# Editing a minibinder against an Enterococcus NTP pyrophosphohydrolase

The target was an Enterococcus NTP pyrophosphohydrolase containing a Zn-finger, possibly represented here by a single domain.

Target sequence: METRDISYTLNGVTIKVRSCGFLINDEMILVHKKKYDDFYALVGGNVKLGESTEEAIHREFGEELNISIEIKQLIWVVENFYTYDSKKVHEFMFVYLIDSNNELPTETFEMNSNIFSWFSKS

Starting binder sequence: MKKKKTIKNQKMRIYAVADDEKERELLDLFIEFNKRNAEEAAELSDDDDEPSSISFEVNTKYGTYRVN

This is the structural model for those sequences.
Amino acid sequence: METRDISYTLNGVTIKVRSCGFLINDEMILVHKKKYDDFYALVGGNVKLGESTEEAIHREFGEELNISIEIKQLIWVVENFYTYDSKKVHEFMFVYLIDSNNELPTETFEMNSNIFSWFSKS
Amino acid sequence: MKKKKTIKNQKMRIYAVADDEKERELLDLFIEFNKRNAEEAAELSDDDDEPSSISFEVNTKYGTYRVN
């Protein structure tokens, strides 16, 4: 049986666990968007049942970017409350400061049905 | 083509793990990203519903503060 995402609805609220990478290059952070979404997010995804948040971030970067990463540290844990598609979400995010072991394009690019861009303050 | 979806009424409660000067610089960047991302997503929405909002609460070993 395939391992499932930690994503469950209880009392009208969807509970999720997400693991994200904070990858900085030249004071910019790598972010991504699903091709048909209208918002960007840190690169990452849902943690699966029985998977650690560290295992999840390694898997997600491999799947989405075909790269390997090194985890420097866990910098934030975030309780993220929001409404998406008229559904209430209570999401626990684990944000890891990471380095990439592979070169990445320096401009906006597309890979594996995601659009990747570099965000800067200005 | 699928209809784009957006995030509304977002609240982030951030727990800073290391809480040193470098992490605080990174936190400012993270907060700015989420603010601007929410604003841009709202502008791209086909619906002219209520504006998206986002708020932040940061929890550190020195205390808790809000960022708006």
């Amino acid at each position: 049986m395939e391992t499932r995402d930690i994503s469950y609805t209880l009392n009208g609220v969807t509970i999720k666990v997400r693991s994200c990478g904070f990858l900085i290059n030249d004071e910019m952070i790598l972010v991504h968007k699903k091709k048909y979404d209208d918002f960007y997010a840190l690169v990452g995804g849902n943690v699966k049942l029985g998977e650690s948040t560290e295992e999840a971030i390694h898997r997600e970067f491999g799947e989405e970017l075909n790269i390997s990463i090194e985890i420097k540290q866990l910098i934030w844990v975030v309780e993220n409350f929001y409404t998406y598609d008229s559904k209430k979400v209570h999401e626990f995010m684990f944000v890891y400061l990471i380095d990439s072991n592979n070169e990445l394009p320096t401009e906006t690019f597309e890979m594996n049905s995601n659009i990747f861009s570099w965000f800067s303050k200005s | 083509m699928k209809k784009k979806k957006t995030i509304k009424n977002q609240k982030m409660r951030i727990y800073a793990v290391a809480d040193d000067e470098k992490e605080r610089e990174l936190l400012d960047l993270f907060i700015e990203f989420n603010k601007r991302n929410a604003e841009e997503a709202a502008e791209l929405s086909d619906d002219d519903d209520e504006p998206s909002s986002i708020s932040f609460e940061v929890n550190t070993k020195y205390g808790t503060y809000r960022v708006n």

All structures and effects on binding described here were computed, not measured in a laboratory.

## Mutant 1

I14W/L26W underperformed the starting design in silico. On the binder's strand, Trp14 met the same target residues as isoleucine had, Trp76 and Val78. On its helix, Trp26 exchanged the target's Ile24 for Ile75. Either large ring may have fitted this hydrophobic surface poorly, and the starting design remained the current lead.

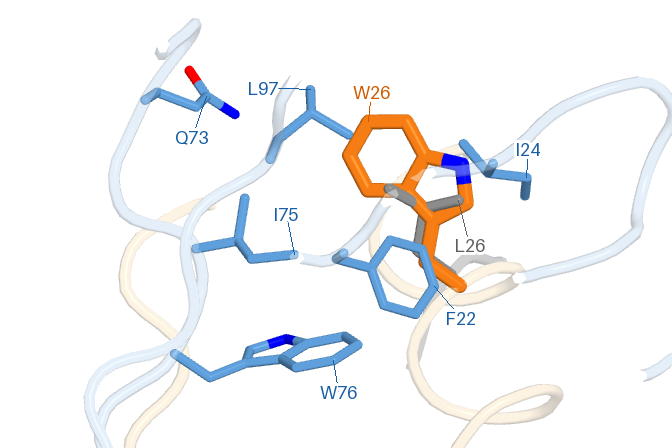
L26W beside target Phe22, Ile24, Ile75, Trp76 and Leu97, with the old side chain gray, the new one orange and target residues blue. Each close-up shows one of several predicted models, with close polar atoms joined by dashes; the description keeps to bonds found in a majority of the models.

## Mutant 2

T6K/R13H was predicted to be harmless. Binder loop position 6 stayed peripheral. His13 lost arginine's salt bridge to target Glu79 but kept the backbone hydrogen bond, suggesting that strand pairing mattered more than charge. Neither edit was kept.

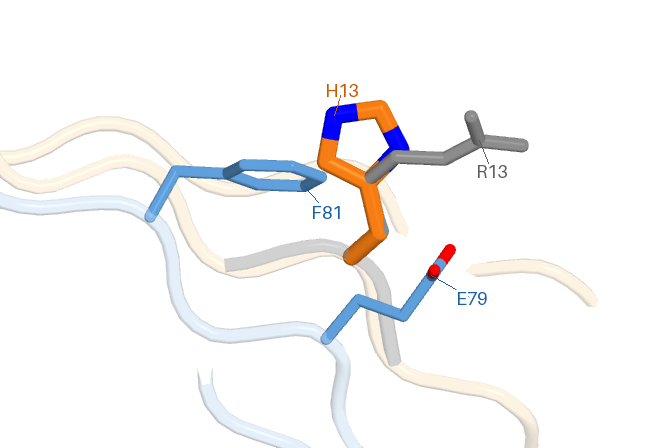
R13H with target Glu79 and Phe81.

## Mutant 3

R13E/F33M left predicted affinity about level and was set aside. The binder's Glu13 retained only its backbone bond to target Glu79. In the helix, Met33 still covered target Val31, Ala41 and Phe119 but gave up Ile29 and Tyr40, so a smaller hydrophobic patch seemed adequate.

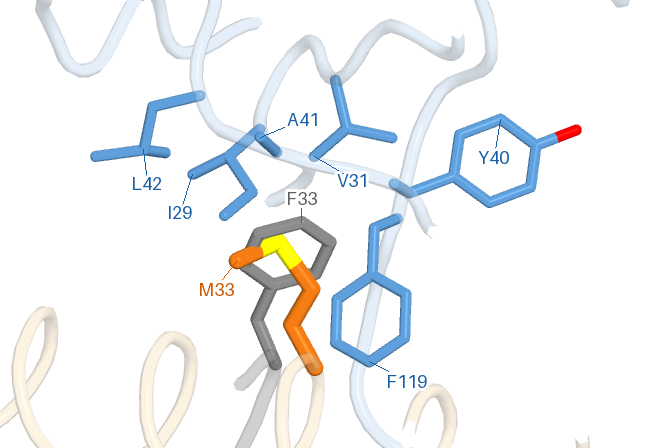
F33M among target Ile29, Val31, Tyr40, Ala41 and Phe119.

## Mutant 4

K4H/E23M/N37Y made little difference in silico and was not adopted. In the binder's loop, His4 removed a like-charge approach to target Lys33 and hydrogen-bonded to Asp38. In its helix, Met23 still lay against target Ile75, while Tyr37 lost asparagine's bond to the target's Tyr40 backbone. Gains and losses may have cancelled.

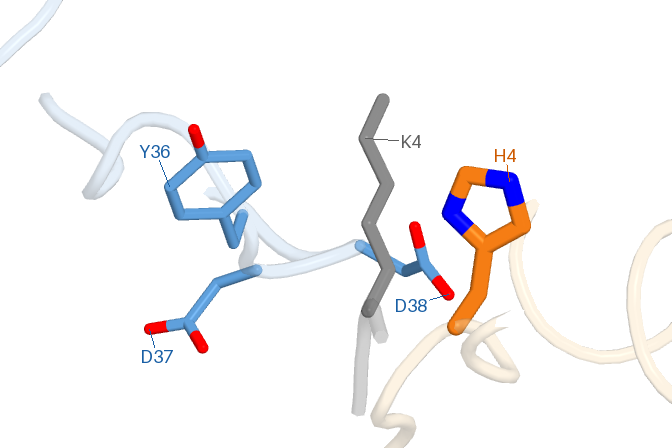
K4H near target Tyr36, Asp37 and Asp38.

## Mutant 5

A18Y/N37V outperformed the current lead in silico and replaced it. Binder Tyr18, in the loop after the strand, rested on target Gln73, which alanine had only grazed. Val37 largely withdrew from target Phe39 and Tyr40, and binder Lys5 gained a hydrogen bond to target Asp38. The added contacts may have helped, but neither edit was tested alone.

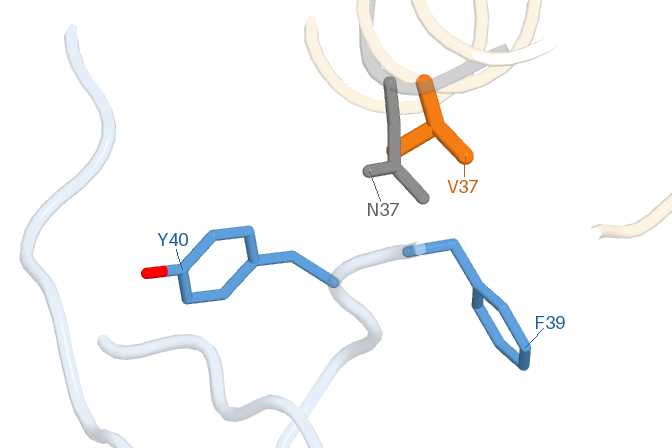
N37V beside target Phe39 and Tyr40.

## Mutant 6

Predicted affinity fell sharply with Q10M/I14Y, which was dropped. On the binder's strand, Met10 could not reproduce glutamine's hydrogen bond to target Asn80, while Tyr14 remained against target Trp76 and Val78. The missing bond could have been responsible, although this was also the second setback involving an aromatic at position 14.

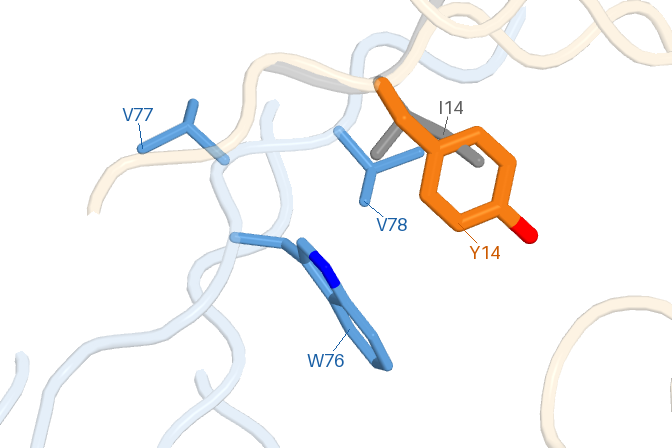
I14Y against target Trp76, Val77 and Val78.

## Mutant 7

R13K/L26F was inferior by the score and was discarded. Binder Lys13 lost the salt bridge to target Glu79, a loss tolerated earlier. Phe26 kept leucine's target partners, Phe22, Ile24, Trp76 and Leu97, but binder Leu29 slipped off Phe22. The rigid ring was the likelier cause.

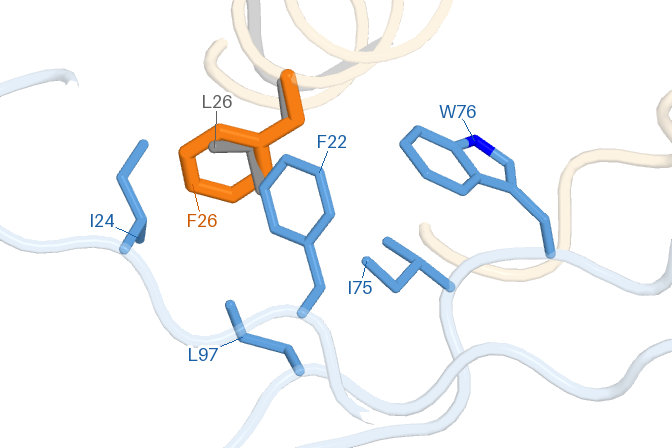
L26F with target Phe22, Ile24, Trp76 and Leu97.

## Mutant 8

L26F/L44Q also underperformed in silico, leaving the current lead in place. Binder helix position 44 hardly reached target Asp38 before or after. Phe26 again preserved its partners, while binder Leu29 and Phe30 both lost target Phe22, strengthening the suspicion that a ring at 26 disturbed neighboring packing.

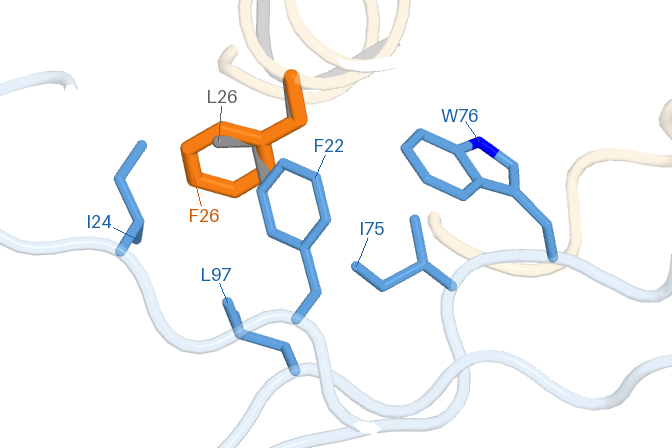
L26F among target Phe22, Ile24, Ile75, Trp76 and Leu97.

## Mutant 9

L27Q/F30Q was predicted to be very harmful and was rejected. The binder's Leu27 had covered target Trp76, and its Phe30 had covered Phe22, Leu42 and Trp76. The mutant could not be reliably placed on the target, so its contacts were unknown. Two polar amides probably made poor substitutes on this hydrophobic face.

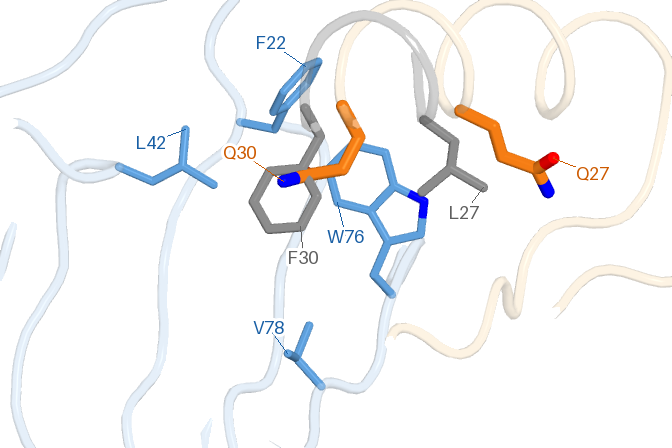
F30Q and L27Q with target Phe22, Leu42, Trp76 and Val78.

## Mutant 10

K5Q/R13M/F30K proved far inferior by the score and went no further. Binder Gln5 and Met13 lost salt bridges to target Asp85 and Glu79, respectively. Lys30 lost target Leu42 and brought a charge beside Phe22 and Trp76. Burying that charge was a plausible cost, though the other edits could have contributed.

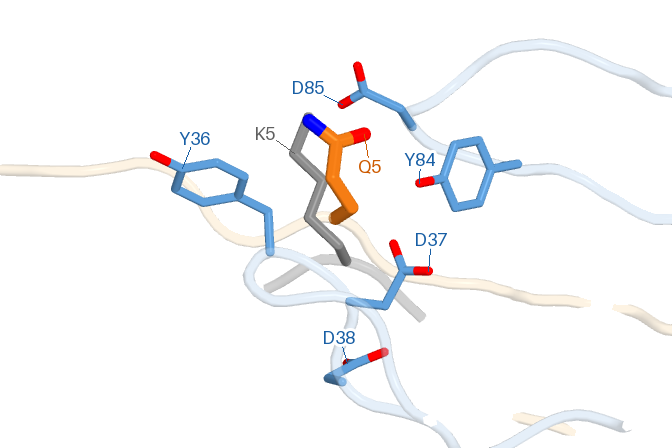
K5Q near target Tyr36, Asp38, Tyr84 and Asp85.

## Mutant 11

With F30R/L44K, predicted affinity fell steeply, and the current lead stood. The previously peripheral binder position 44 gained a salt bridge to target Asp38, and Arg30 reached all of phenylalanine's target partners, Phe22, Leu42 and Trp76. Touching them was apparently insufficient, probably because a charged group sheds water at a high cost in nonpolar surroundings.

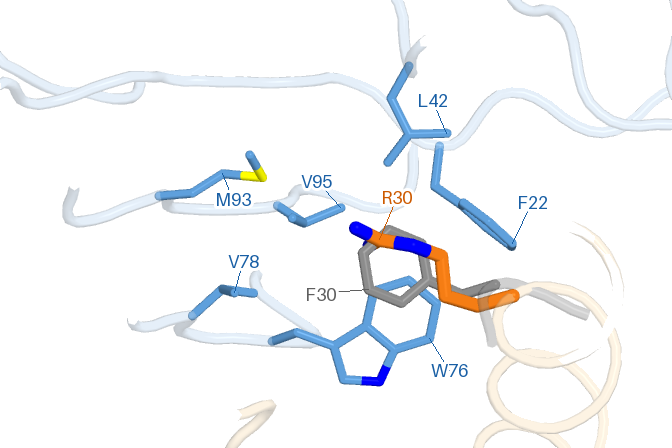
F30R among target Phe22, Leu42, Trp76 and Val78.

## Mutant 12

I7Q/E23K/L29M was neutral in silico and was not retained. Binder Gln7 still lay on target Phe39 and Tyr82, and Lys23 preserved a hydrogen bond to target Gln73. Met29 abandoned target Phe22, Ile29, Phe119 and Lys121 for Met28, suggesting that this helix position was adaptable.

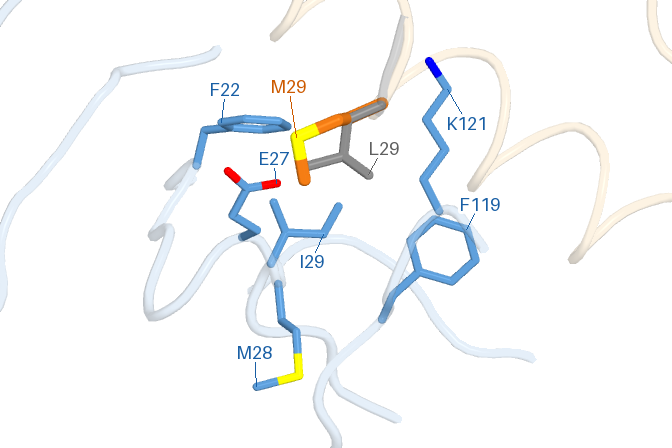
L29M with target Phe22, Met28, Ile29, Phe119 and Lys121.

## Mutant 13

K8R/K11Y/F30Y was predicted to be harmless but did not displace the current lead. Binder Arg8 and Tyr11 maintained backbone bonds to target Thr83 and Phe81, respectively. Tyr30 stayed on target Phe22, Leu42 and Trp76. Unlike glutamine, lysine or arginine, it preserved an aromatic ring, which probably explained the tolerance.

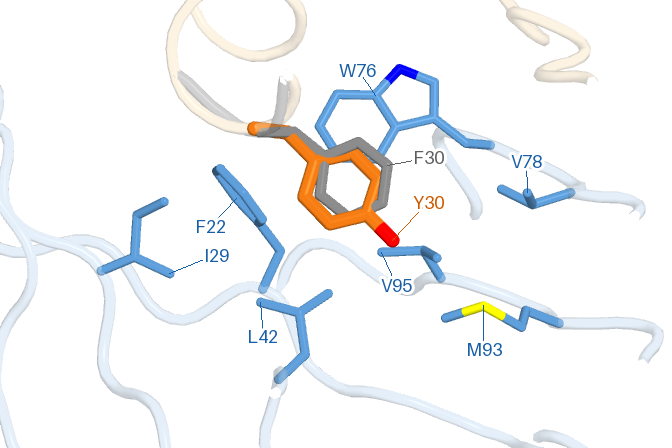
F30Y among target Phe22, Leu42 and Trp76.

## Mutant 14

L27M/L44M lowered predicted affinity and was abandoned. Binder Met27 touched target Trp76 as leucine had, and Met44 now leaned on target Asp38. Contacts shifted around the binder's N-terminal loop, and its Arg13 left target Phe81, but none of this clearly explained the decline.

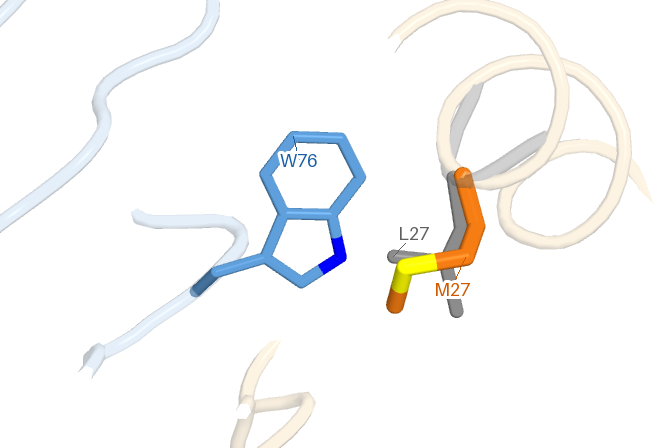
L27M beside target Trp76.

## Mutant 15

Predicted affinity rose with T6V/M12L/V17P, which became the current lead. Binder Val6 kept its contact with target Asp38, and Leu12 held target Val78 while releasing Asn80. Pro17, lacking an amide hydrogen, lost the backbone bond to target Ile75 and the packing on Leu74. The contacts did not explain the gain, although proline may have stiffened the loop after the strand.

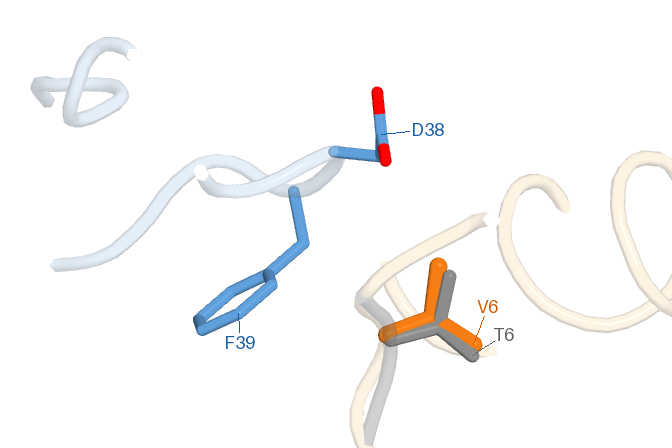
T6V near target Asp38 and Phe39.

## Mutant 16

K8R/L26K/E32A matched the current lead in silico and was not taken up. Binder Arg8 kept its backbone bond to target Thr83, and Ala32 in the helix added target Phe119 to its contact with Lys121. Lys26 lost target Ile24 but retained Phe22, Trp76 and Leu97. Perhaps its flexible chain packed where rings had fitted poorly, leaving the charge in solvent.

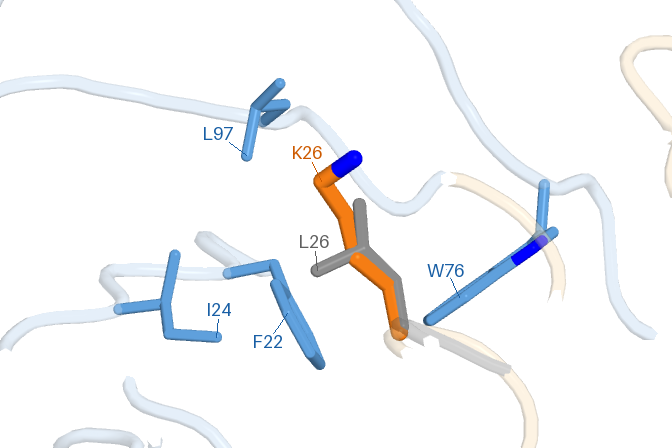
L26K with target Phe22, Ile24, Trp76 and Leu97.

## Mutant 17

R13K/L26K barely moved predicted affinity, and the current lead was unchanged. Binder Lys13 kept only the backbone bond to target Glu79, while Lys26 again lost target Ile24. Tolerance of R13K here pointed toward L26F as the liability in mutant 7, although the background had since changed.

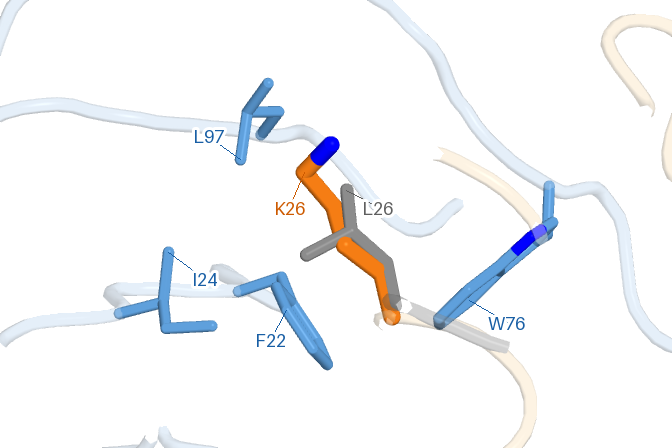
L26K beside target Phe22, Ile24, Trp76 and Leu97.

## Mutant 18

K4H/L26K/R36K was likewise predicted to be harmless and was not kept. Binder His4 stayed against target Asp38, and Lys26 packed as in the previous mutant. In the helix, Lys36 held target Phe119 but lost arginine's bond to the target's Lys121 backbone, which thus seemed dispensable.

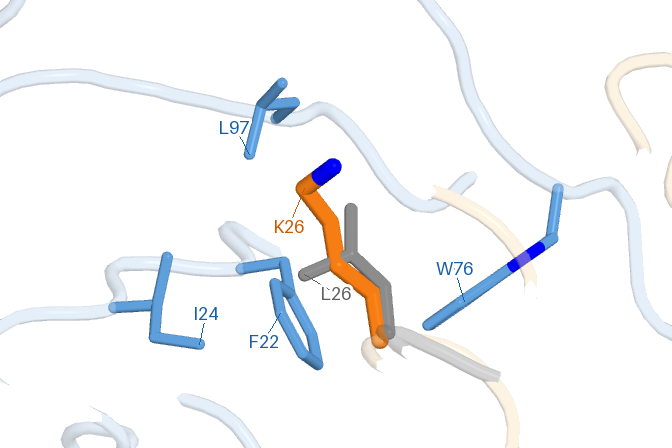
L26K near target Phe22, Ile24, Trp76 and Leu97.

## What the predictions favored

The best design was mutant 15, which carried T6V/M12L/V17P/A18Y/N37V. It was far superior to the start by the score and had a confidently modelled interface.

Final binder sequence: MKKKKVIKNQKLRIYAPYDDEKERELLDLFIEFNKRVAEEAAELSDDDDEPSSISFEVNTKYGTYRVN

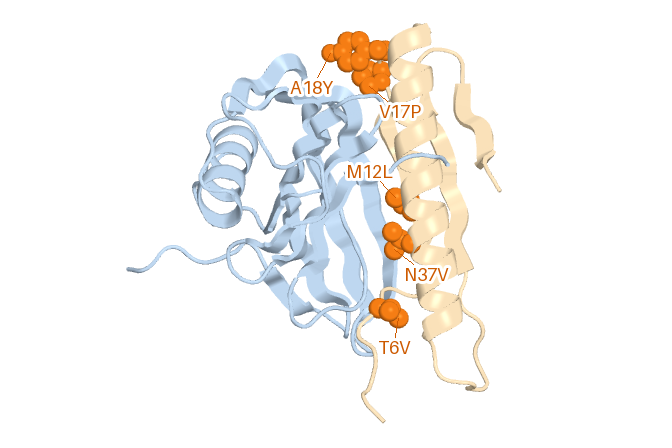
The final complex, with the target pale blue, the binder pale orange and side chains differing from the start as orange spheres.

The predictions favored a binder that paired its strand with target Val77, Glu79 and Phe81 and laid a helix over the hydrophobic face around target Phe22 and Trp76. Along the binder's strand, positions 11 and 13 accepted other side chains with backbone pairing intact. Gln10 and the branched, aliphatic Ile14 appeared worth preserving, and aromatics at 14 occurred only in poorer mutants.

On the binder's helix, position 30 appeared to need phenylalanine or tyrosine, since glutamine, lysine and arginine there all accompanied large predicted losses. Position 26 suited leucine or lysine, whereas aromatics seemed best avoided. Leucine remained the safest choice at 27, and methionine was tolerated at 29 and 33.

The favored edits lay mostly at the margins of this core and helped only as tested groups: Tyr18 with Val37, and Val6 with Leu12 and Pro17. Because edits always came together, each positional preference remained an inference.